# Shaping a minibinder for a sensor histidine kinase

The target is a sensor histidine kinase from Actinomycetaceae, possibly just one domain of it. Its site comprises the edge and face of a beta sheet, with a neighbouring helix.

Target sequence: MSPQPVTHDIDSLVSRVKESGYNIAFIQLGSIHSLPAGIGNVLYRICQESVTNAMKHGGPQISIVIKLEWHETEVTLSVIDNGRGASVPNDGKGNGIIGMTERAALFGGTLDAGARPGGGFIVRATIPYDRKP

Starting binder, 85 residues: MEVEINIYIDGVRLSLTRKSMKDFTVVINGGTVVIKKPGNGKAVTLSASFLALLLEFLQDDEDDPEVREFIKKLRKAADEARKKK

Folding the sequences together gives this model.
Amino acid sequence: MSPQPVTHDIDSLVSRVKESGYNIAFIQLGSIHSLPAGIGNVLYRICQESVTNAMKHGGPQISIVIKLEWHETEVTLSVIDNGRGASVPNDGKGNGIIGMTERAALFGGTLDAGARPGGGFIVRATIPYDRKP
Amino acid sequence: MEVEINIYIDGVRLSLTRKSMKDFTVVINGGTVVIKKPGNGKAVTLSASFLALLLEFLQDDEDDPEVREFIKKLRKAADEARKKK
Repeated sequence: MSPQPVTHDIDSLVSRVKESGYNIAFIQLGSIHSLPAGIGNVLYRICQESVTNAMKHGGPQISIVIKLEWHETEVTLSVIDNGRGASVPNDGKGNGIIGMTERAALFGGTLDAGARPGGGFIVRATIPYDRKP
Repeated sequence: MEVEINIYIDGVRLSLTRKSMKDFTVVINGGTVVIKKPGNGKAVTLSASFLALLLEFLQDDEDDPEVREFIKKLRKAADEARKKK
């Protein structure tokens, strides 16, 4: 069985970001399930936006880790960096986190984002899915 | 029961399972940690800080005692690499 398209897309993103000079890794946990194409695309777009924010606002020489974790009835995407922790929001309007939250909500999901104790920023999105035989 | 943890870094996939973990070599090299698969696998070189960040995500998944012990080994290597910089 082929890997999920979202896994391939994230691996490709990681390769491009690495080529730009960042330390970046992708962790995948759990048993992969079939996803509707819309959920995979939403996960990828949230991942892409989160990584872009880390590069723009995290400071020099940051490291980025992406985690995609498969659970029985939901999938969780997390993106962390070890930068300055204020990958925030306002490139003028605060649209990045609001937009990502709205994307997750389209599929009944949630998104949390903020600075981490000890440094860095985290975005964590959880999207429910229905397992099909 | 095997735990499926896959780490993708520098074009290399590291699968952390009971069978695969015993074959990894972990070496501290001048402020970095090198992880090598046996056979034709590429080595992955990580700064101490990058490895620490990656391990932060793995703490939540320490149900398997052999995986947990390997994660401890990596954390010790990251700590030692930080000291040797």

The binder's first strand pairs with the sheet's edge at target F26, Q28 and G30, while its second helix lies across the face, over target I27, V65 and I80. All structures and outcomes here are predictions from modelled interfaces, not measurements. Each variant is compared with the parent sequence, the best design up to that point.

## F to Q at position 50, L to Y at position 53

Problem: Binder F50 rests on target N23, I24, A25 and S63, and L53 on S63 to V65 and I80 to N82. How do glutamine and tyrosine compare?

Solution: The variant ranks far lower, with no reliable placement on the target. Losing a nonpolar ring while adding bulk one turn away may unseat the helix.

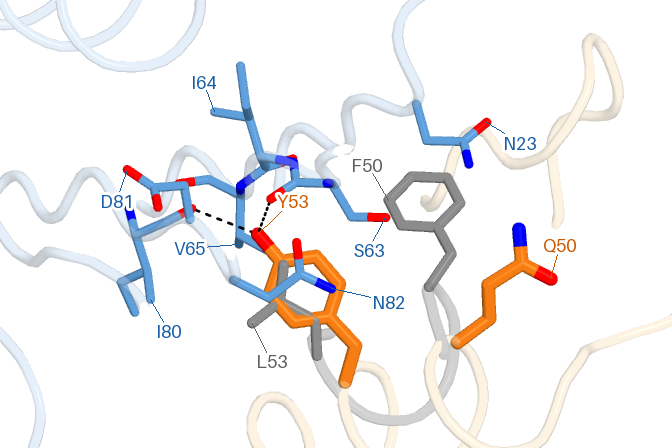
F to Q at 50 and L to Y at 53 near target N23, V65 and I80, with old side chains gray, new ones orange and target residues blue. The close-ups each come from a single predicted structure, whose polar contacts are dashed; the text counts only contacts that most of the models share.

## E to D at position 4, Y to T at position 8

Problem: Binder E4 and Y8 form backbone hydrogen bonds with target G30 and F26, and Y8 also leans on F26. What do shorter side chains do?

Solution: Computed binding goes down. Both backbone bonds survive, and binder R13 gains a salt bridge to target D11, but T8 loses the packing against F26, a plausible cost.

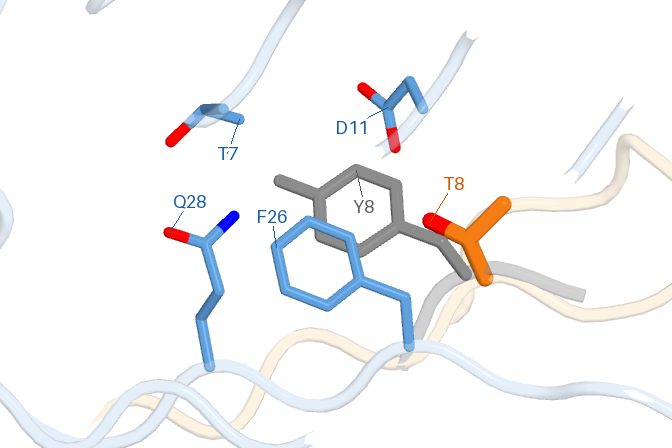
Y to T at 8, beside target D11 and F26.

## N to R at position 6, F to H at position 50

Problem: Binder N6 pairs with the backbone of target Q28, and F50 covers the patch around target A25. How do arginine and histidine fare?

Solution: Predicted binding is reduced. R6 trades that pairing for contact with target I32, and the more polar H50 loses A25. Either could matter.

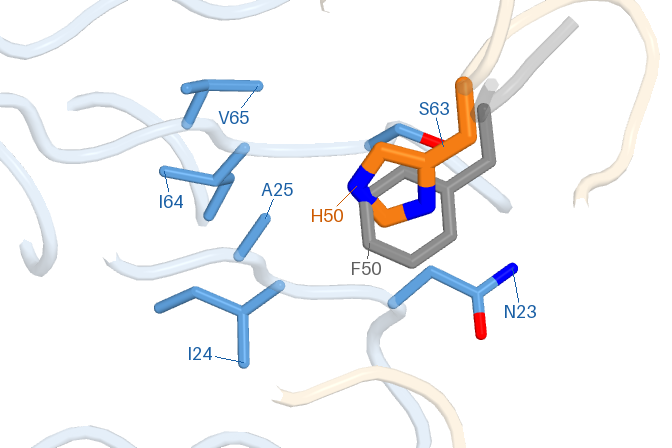
F to H at 50, beside target N23, I24 and A25.

## D to G at position 10, F to M at position 57

Problem: Binder D10 forms a salt bridge with target K18, while F57 touches target I27, V65, K67, S78 and I80. What follows from these swaps?

Solution: Predicted binding is essentially unchanged, and the parent sequence stays. The bridge disappears and the strand pairing slides, while M57 keeps the ring's partners and hydrogen-bonds to K67 through its backbone. The bridge may be dispensable, or the effects may cancel.

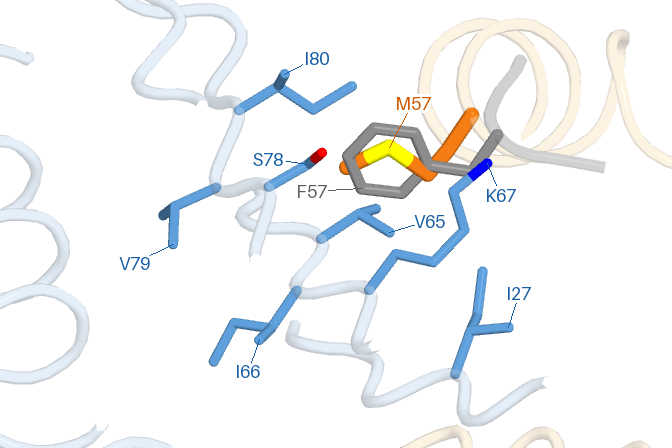
F to M at 57, among target I27, V65, K67 and I80.

## I to W at position 5, F to W at position 50

Problem: Binder I5 lies against target L29, and F50 spans target N23 to A25 and S63. What happens with two tryptophans?

Solution: Computed binding drops sharply. W5 still meets L29, but W50 loses S63, and binder L53 and F57 lose target I64 and I27 respectively. The extra bulk may disturb the helix's fit.

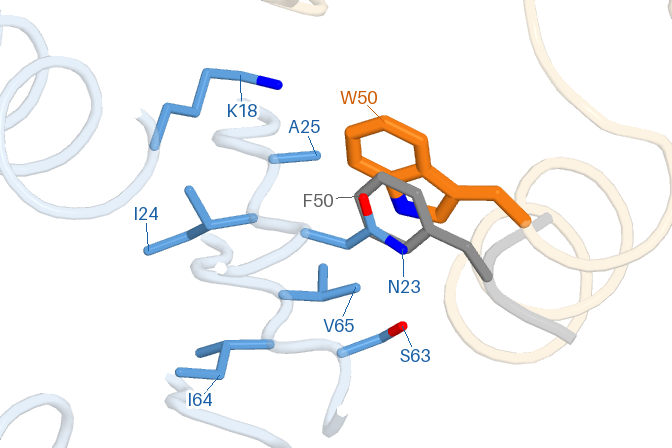
F to W at 50, beside target N23, A25 and S63.

## E to N at position 2, L to Q at position 53

Problem: Binder E2 has no lasting target contact, whereas L53 sits among target S63, V65, I80 and N82. What do two amides bring?

Solution: The variant ranks higher and becomes the parent sequence. N2 stays free and Q53 packs only against V65, while binder Y8 gains target T7 and D11. Glutamine may suit a partly polar spot, but these contacts do not clearly explain the gain.

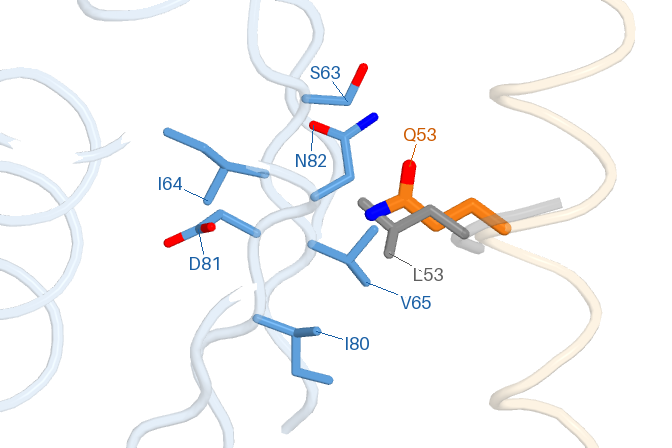
L to Q at 53, among target S63, V65 and N82.

## N to R at position 6, F to M at position 57

Problem: Binder N6 pairs with target Q28, and F57 now rests on target V65 and I80 and hydrogen-bonds to K67. How does this combination rank?

Solution: It falls far below the parent sequence, and no dependable pose emerges. Since M57 appeared harmless earlier, R6 is the likelier culprit.

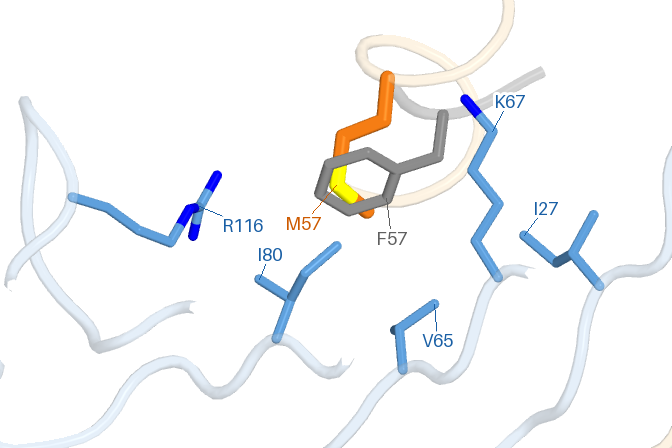
F to M at 57, overlaid on the earlier design's pose near target V65, K67 and I80.

## E to R at position 4, D to H at position 61

Problem: Binder E4 pairs with target G30, and D61 lies near target E69, another negative charge. What comes of replacing both acids?

Solution: Predicted binding is improved, and both swaps carry forward. R4 forms a salt bridge with target D11, while H61 hydrogen-bonds to E69 and touches target L29. The strand pairing shifts by two residues, so binder N2, R4, N6 and Y8 now partner target G30, Q28, F26 and I24. Better charge matching probably helps, though neither swap is tested alone.

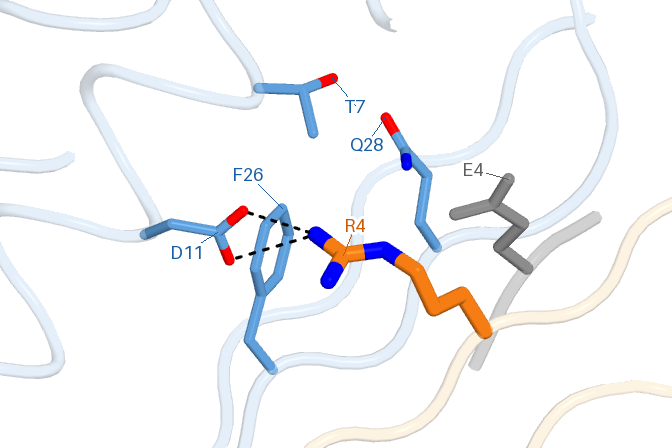
E to R at 4 near target D11 and Q28, with the old binder overlaid on the new pose.

## N to R at position 6, Y to V at position 8

Problem: Binder N6 pairs with target F26, and Y8 now nestles against target V14, K18 and I24. Where do arginine and valine leave the design?

Solution: It ranks much lower. R6 reaches target D11, but the pose changes, returning positions 6 and 8 to target Q28 and F26. Valine is probably too short to fill tyrosine's niche.

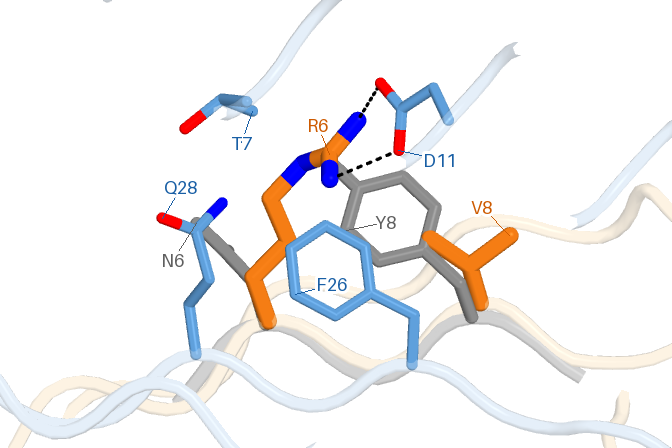
N to R at 6 and Y to V at 8 near target D11 and F26, with the old binder overlaid on the new pose.

## Y to V at position 8, F to Y at position 50

Problem: Binder Y8 touches target V14, K18 and I24, while F50 covers target N23 to A25, S63 and V65. What is the effect of changing both?

Solution: The pair is predicted to be very harmful, leaving no trustworthy pose. Strand and helix may be losing their footing together.

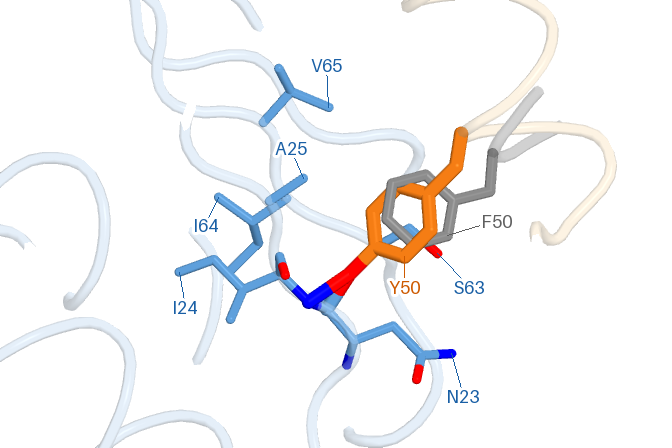
F to Y at 50, beside target I24, A25 and V65.

## S to N at position 49, F to M at position 57

Problem: Binder S49 hydrogen-bonds to target N82, and F57 contacts target I27, V65, K67, S78 and I80. How do asparagine and methionine perform here?

Solution: Computed binding goes up, making this the parent sequence. N49 only grazes N82, and M57 keeps those partners except I27. No added contact explains the gain, and methionine's mixed results suggest that its effect depends on the accompanying residues.

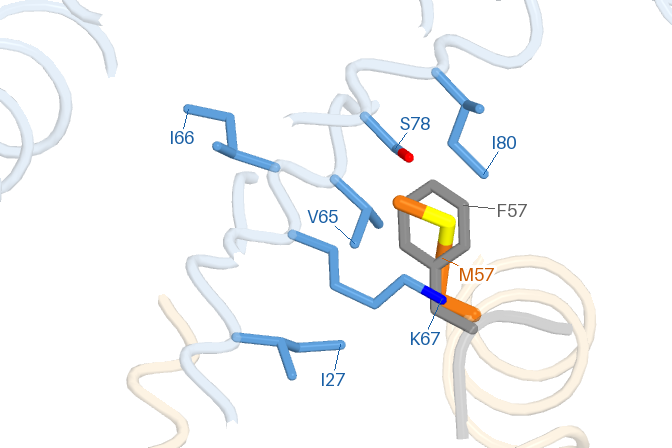
F to M at 57, among target V65, K67, S78 and I80.

## Y to V at position 8, D to P at position 60

Problem: Binder Y8 sits against target V14, K18 and I24, while loop residue D60 makes no regular contact. What do valine and proline change?

Solution: The variant ranks lower. P60 also stays clear of the target, but the pose changes and V8 pairs with target F26. This again suggests that tyrosine holds the strand in register.

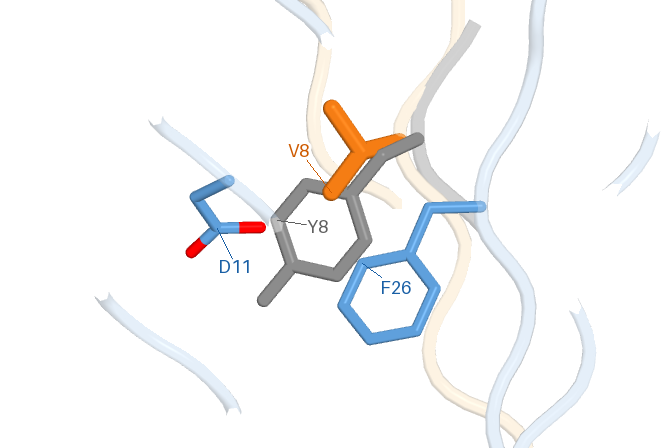
Y to V at 8 near target D11 and F26, with the old binder overlaid on the new pose.

## N to R at position 6, R to E at position 13

Problem: Binder N6 pairs with target F26, and R13 has no consistent target partner. What does rearranging the charges do?

Solution: Predicted binding is reduced, although R6 keeps the pairing and adds a salt bridge to target D11. E13 remains free, and binder N2 stops packing on target G30. The cause is unclear, but every variant with R6 has ranked lower.

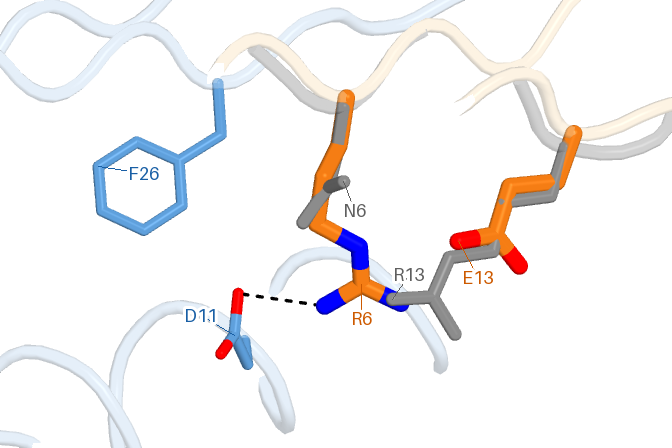
N to R at 6 and R to E at 13, with target D11 and F26.

## F to Y at position 50, E to Y at position 66

Problem: Binder F50 occupies the patch around target A25 and V65, while E66, in the third helix, makes no steady contact. How are two tyrosines received?

Solution: Computed binding falls steeply, and the binder finds no convincing pose. The hydroxyl added at position 50 may fit poorly, though Y66 could also affect the binder's fold.

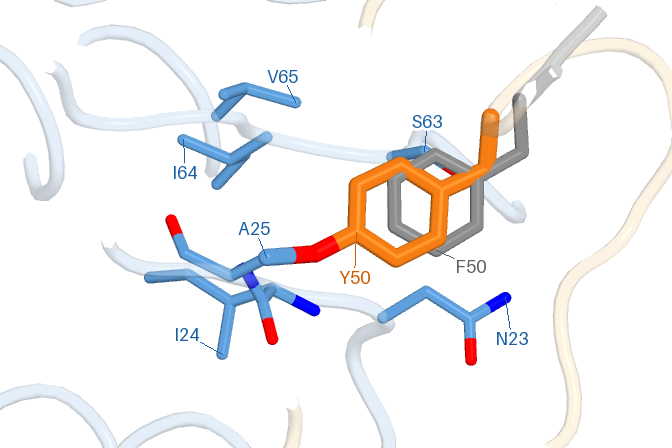
F to Y at 50, near target N23, A25 and V65.

## I to A at position 9, F to Y at position 50

Problem: Binder I9 and F50 both touch target N23, and F50 extends to target I24, A25, S63 and V65. What results from alanine and tyrosine?

Solution: This variant ranks far lower. A9 hardly reaches N23, and Y50 hydrogen-bonds to the I24 backbone but loses its packing on I24, A25 and V65. One polar bond probably cannot replace that nonpolar contact.

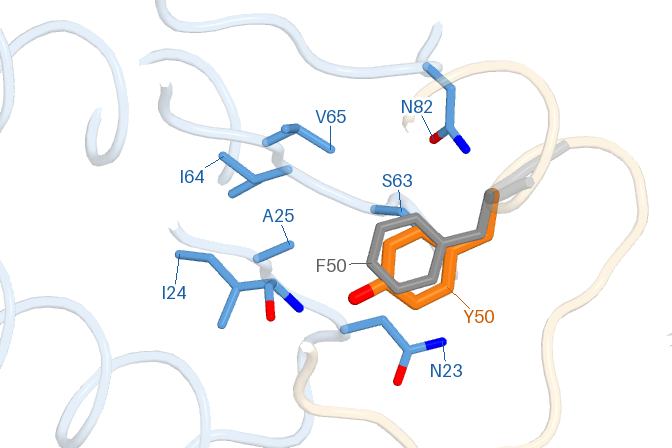
F to Y at 50, with target N23, I24 and S63.

## Y to F at position 8, F to L at position 50

Problem: Binder Y8 packs against target V14, K18 and I24, and F50 reaches from target N23 to V65. How do two conservative swaps compare?

Solution: Predicted binding is greatly reduced. The pose shifts, with F8 pairing with target F26 and L50 losing target S63 and V65. Tyrosine's hydroxyl, phenylalanine's reach, or both may matter.

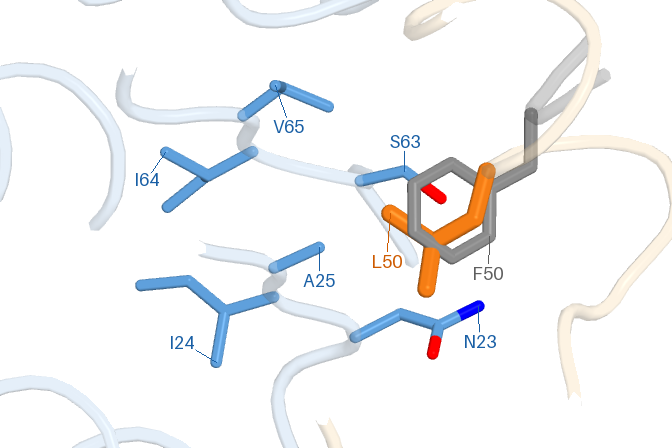
F to L at 50, near target A25, S63 and V65.

## Y to V at position 8, Q to L at position 53

Problem: Binder Y8 pairs with target I24, and Q53 now hydrogen-bonds to target S63 and N82. What happens with valine and the original leucine?

Solution: Computed binding goes down. L53 packs broadly but cannot make those hydrogen bonds, and the strand slips back to its starting register. Other V8 variants also rank lower, so leucine's share is uncertain.

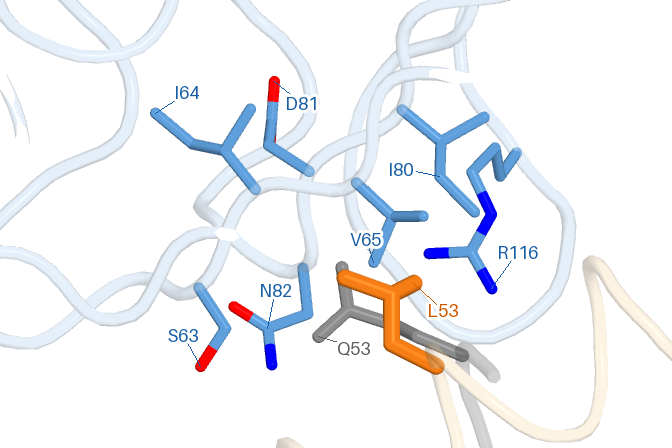
Q to L at 53, among target S63, I80 and N82.

## Q to E at position 53, L to P at position 58

Problem: Binder Q53 bonds with target S63 and N82, and L58 rests on target I27. How do glutamate and proline behave in this helix?

Solution: The swaps are predicted to be strongly harmful together, and no credible pose remains. Proline may break the helix, while glutamate brings negative charge near target D81 and cannot donate hydrogen bonds as glutamine does.

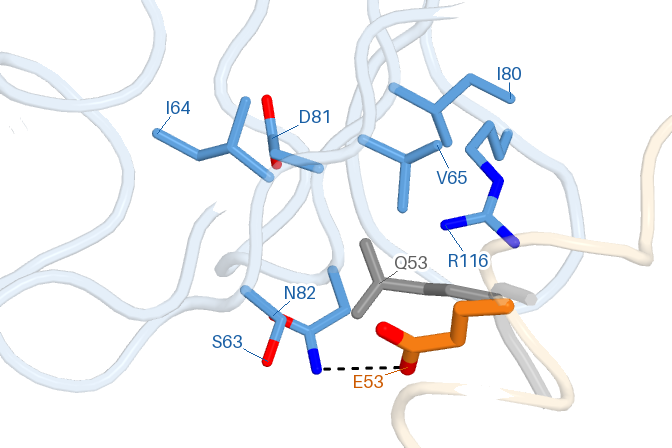
Q to E at 53, near target S63, D81 and N82.

## What this target wants

The best design ranks far higher than the start and has a confidently predicted interface. It carries E to N at position 2, E to R at 4, S to N at 49, L to Q at 53, F to M at 57 and D to H at 61.

Final sequence: MNVRINIYIDGVRLSLTRKSMKDFTVVINGGTVVIKKPGNGKAVTLSANFLAQLLEMLQDHEDDPEVREFIKKLRKAADEARKKK

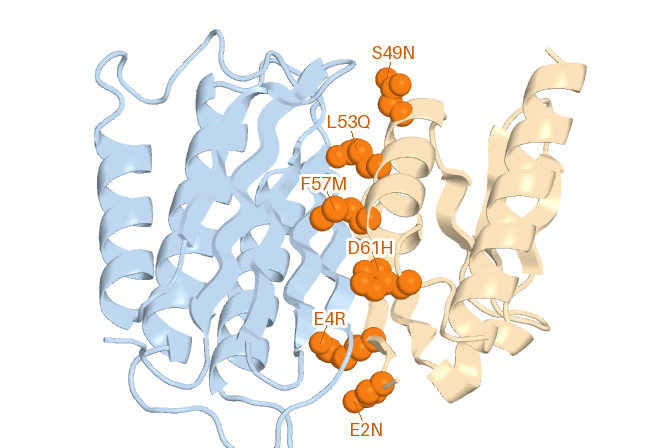
The final complex, with the target pale blue, the binder pale orange and changed side chains as orange spheres.

Along the sheet's edge, the predictions favor backbone pairing from binder positions 2, 4, 6 and 8, with a positive side chain at 4 for target D11 and tyrosine at 8 against target V14, K18 and I24.

On the face, they favor phenylalanine at binder position 50 and a neutral amide at 53 for target S63 and N82. Nonpolar side chains at 54, 57 and 58 cover target V65, I80 and I27. Binder E56 keeps its salt bridge to target R116, and histidine rather than an acid faces target E69 from position 61.

The predictions disfavor arginine at 6, every replacement tried for Y8 or F50, and the variant combining glutamate at 53 with proline at 58. Because all swaps came in pairs, the patterns that recur are the firmest guides.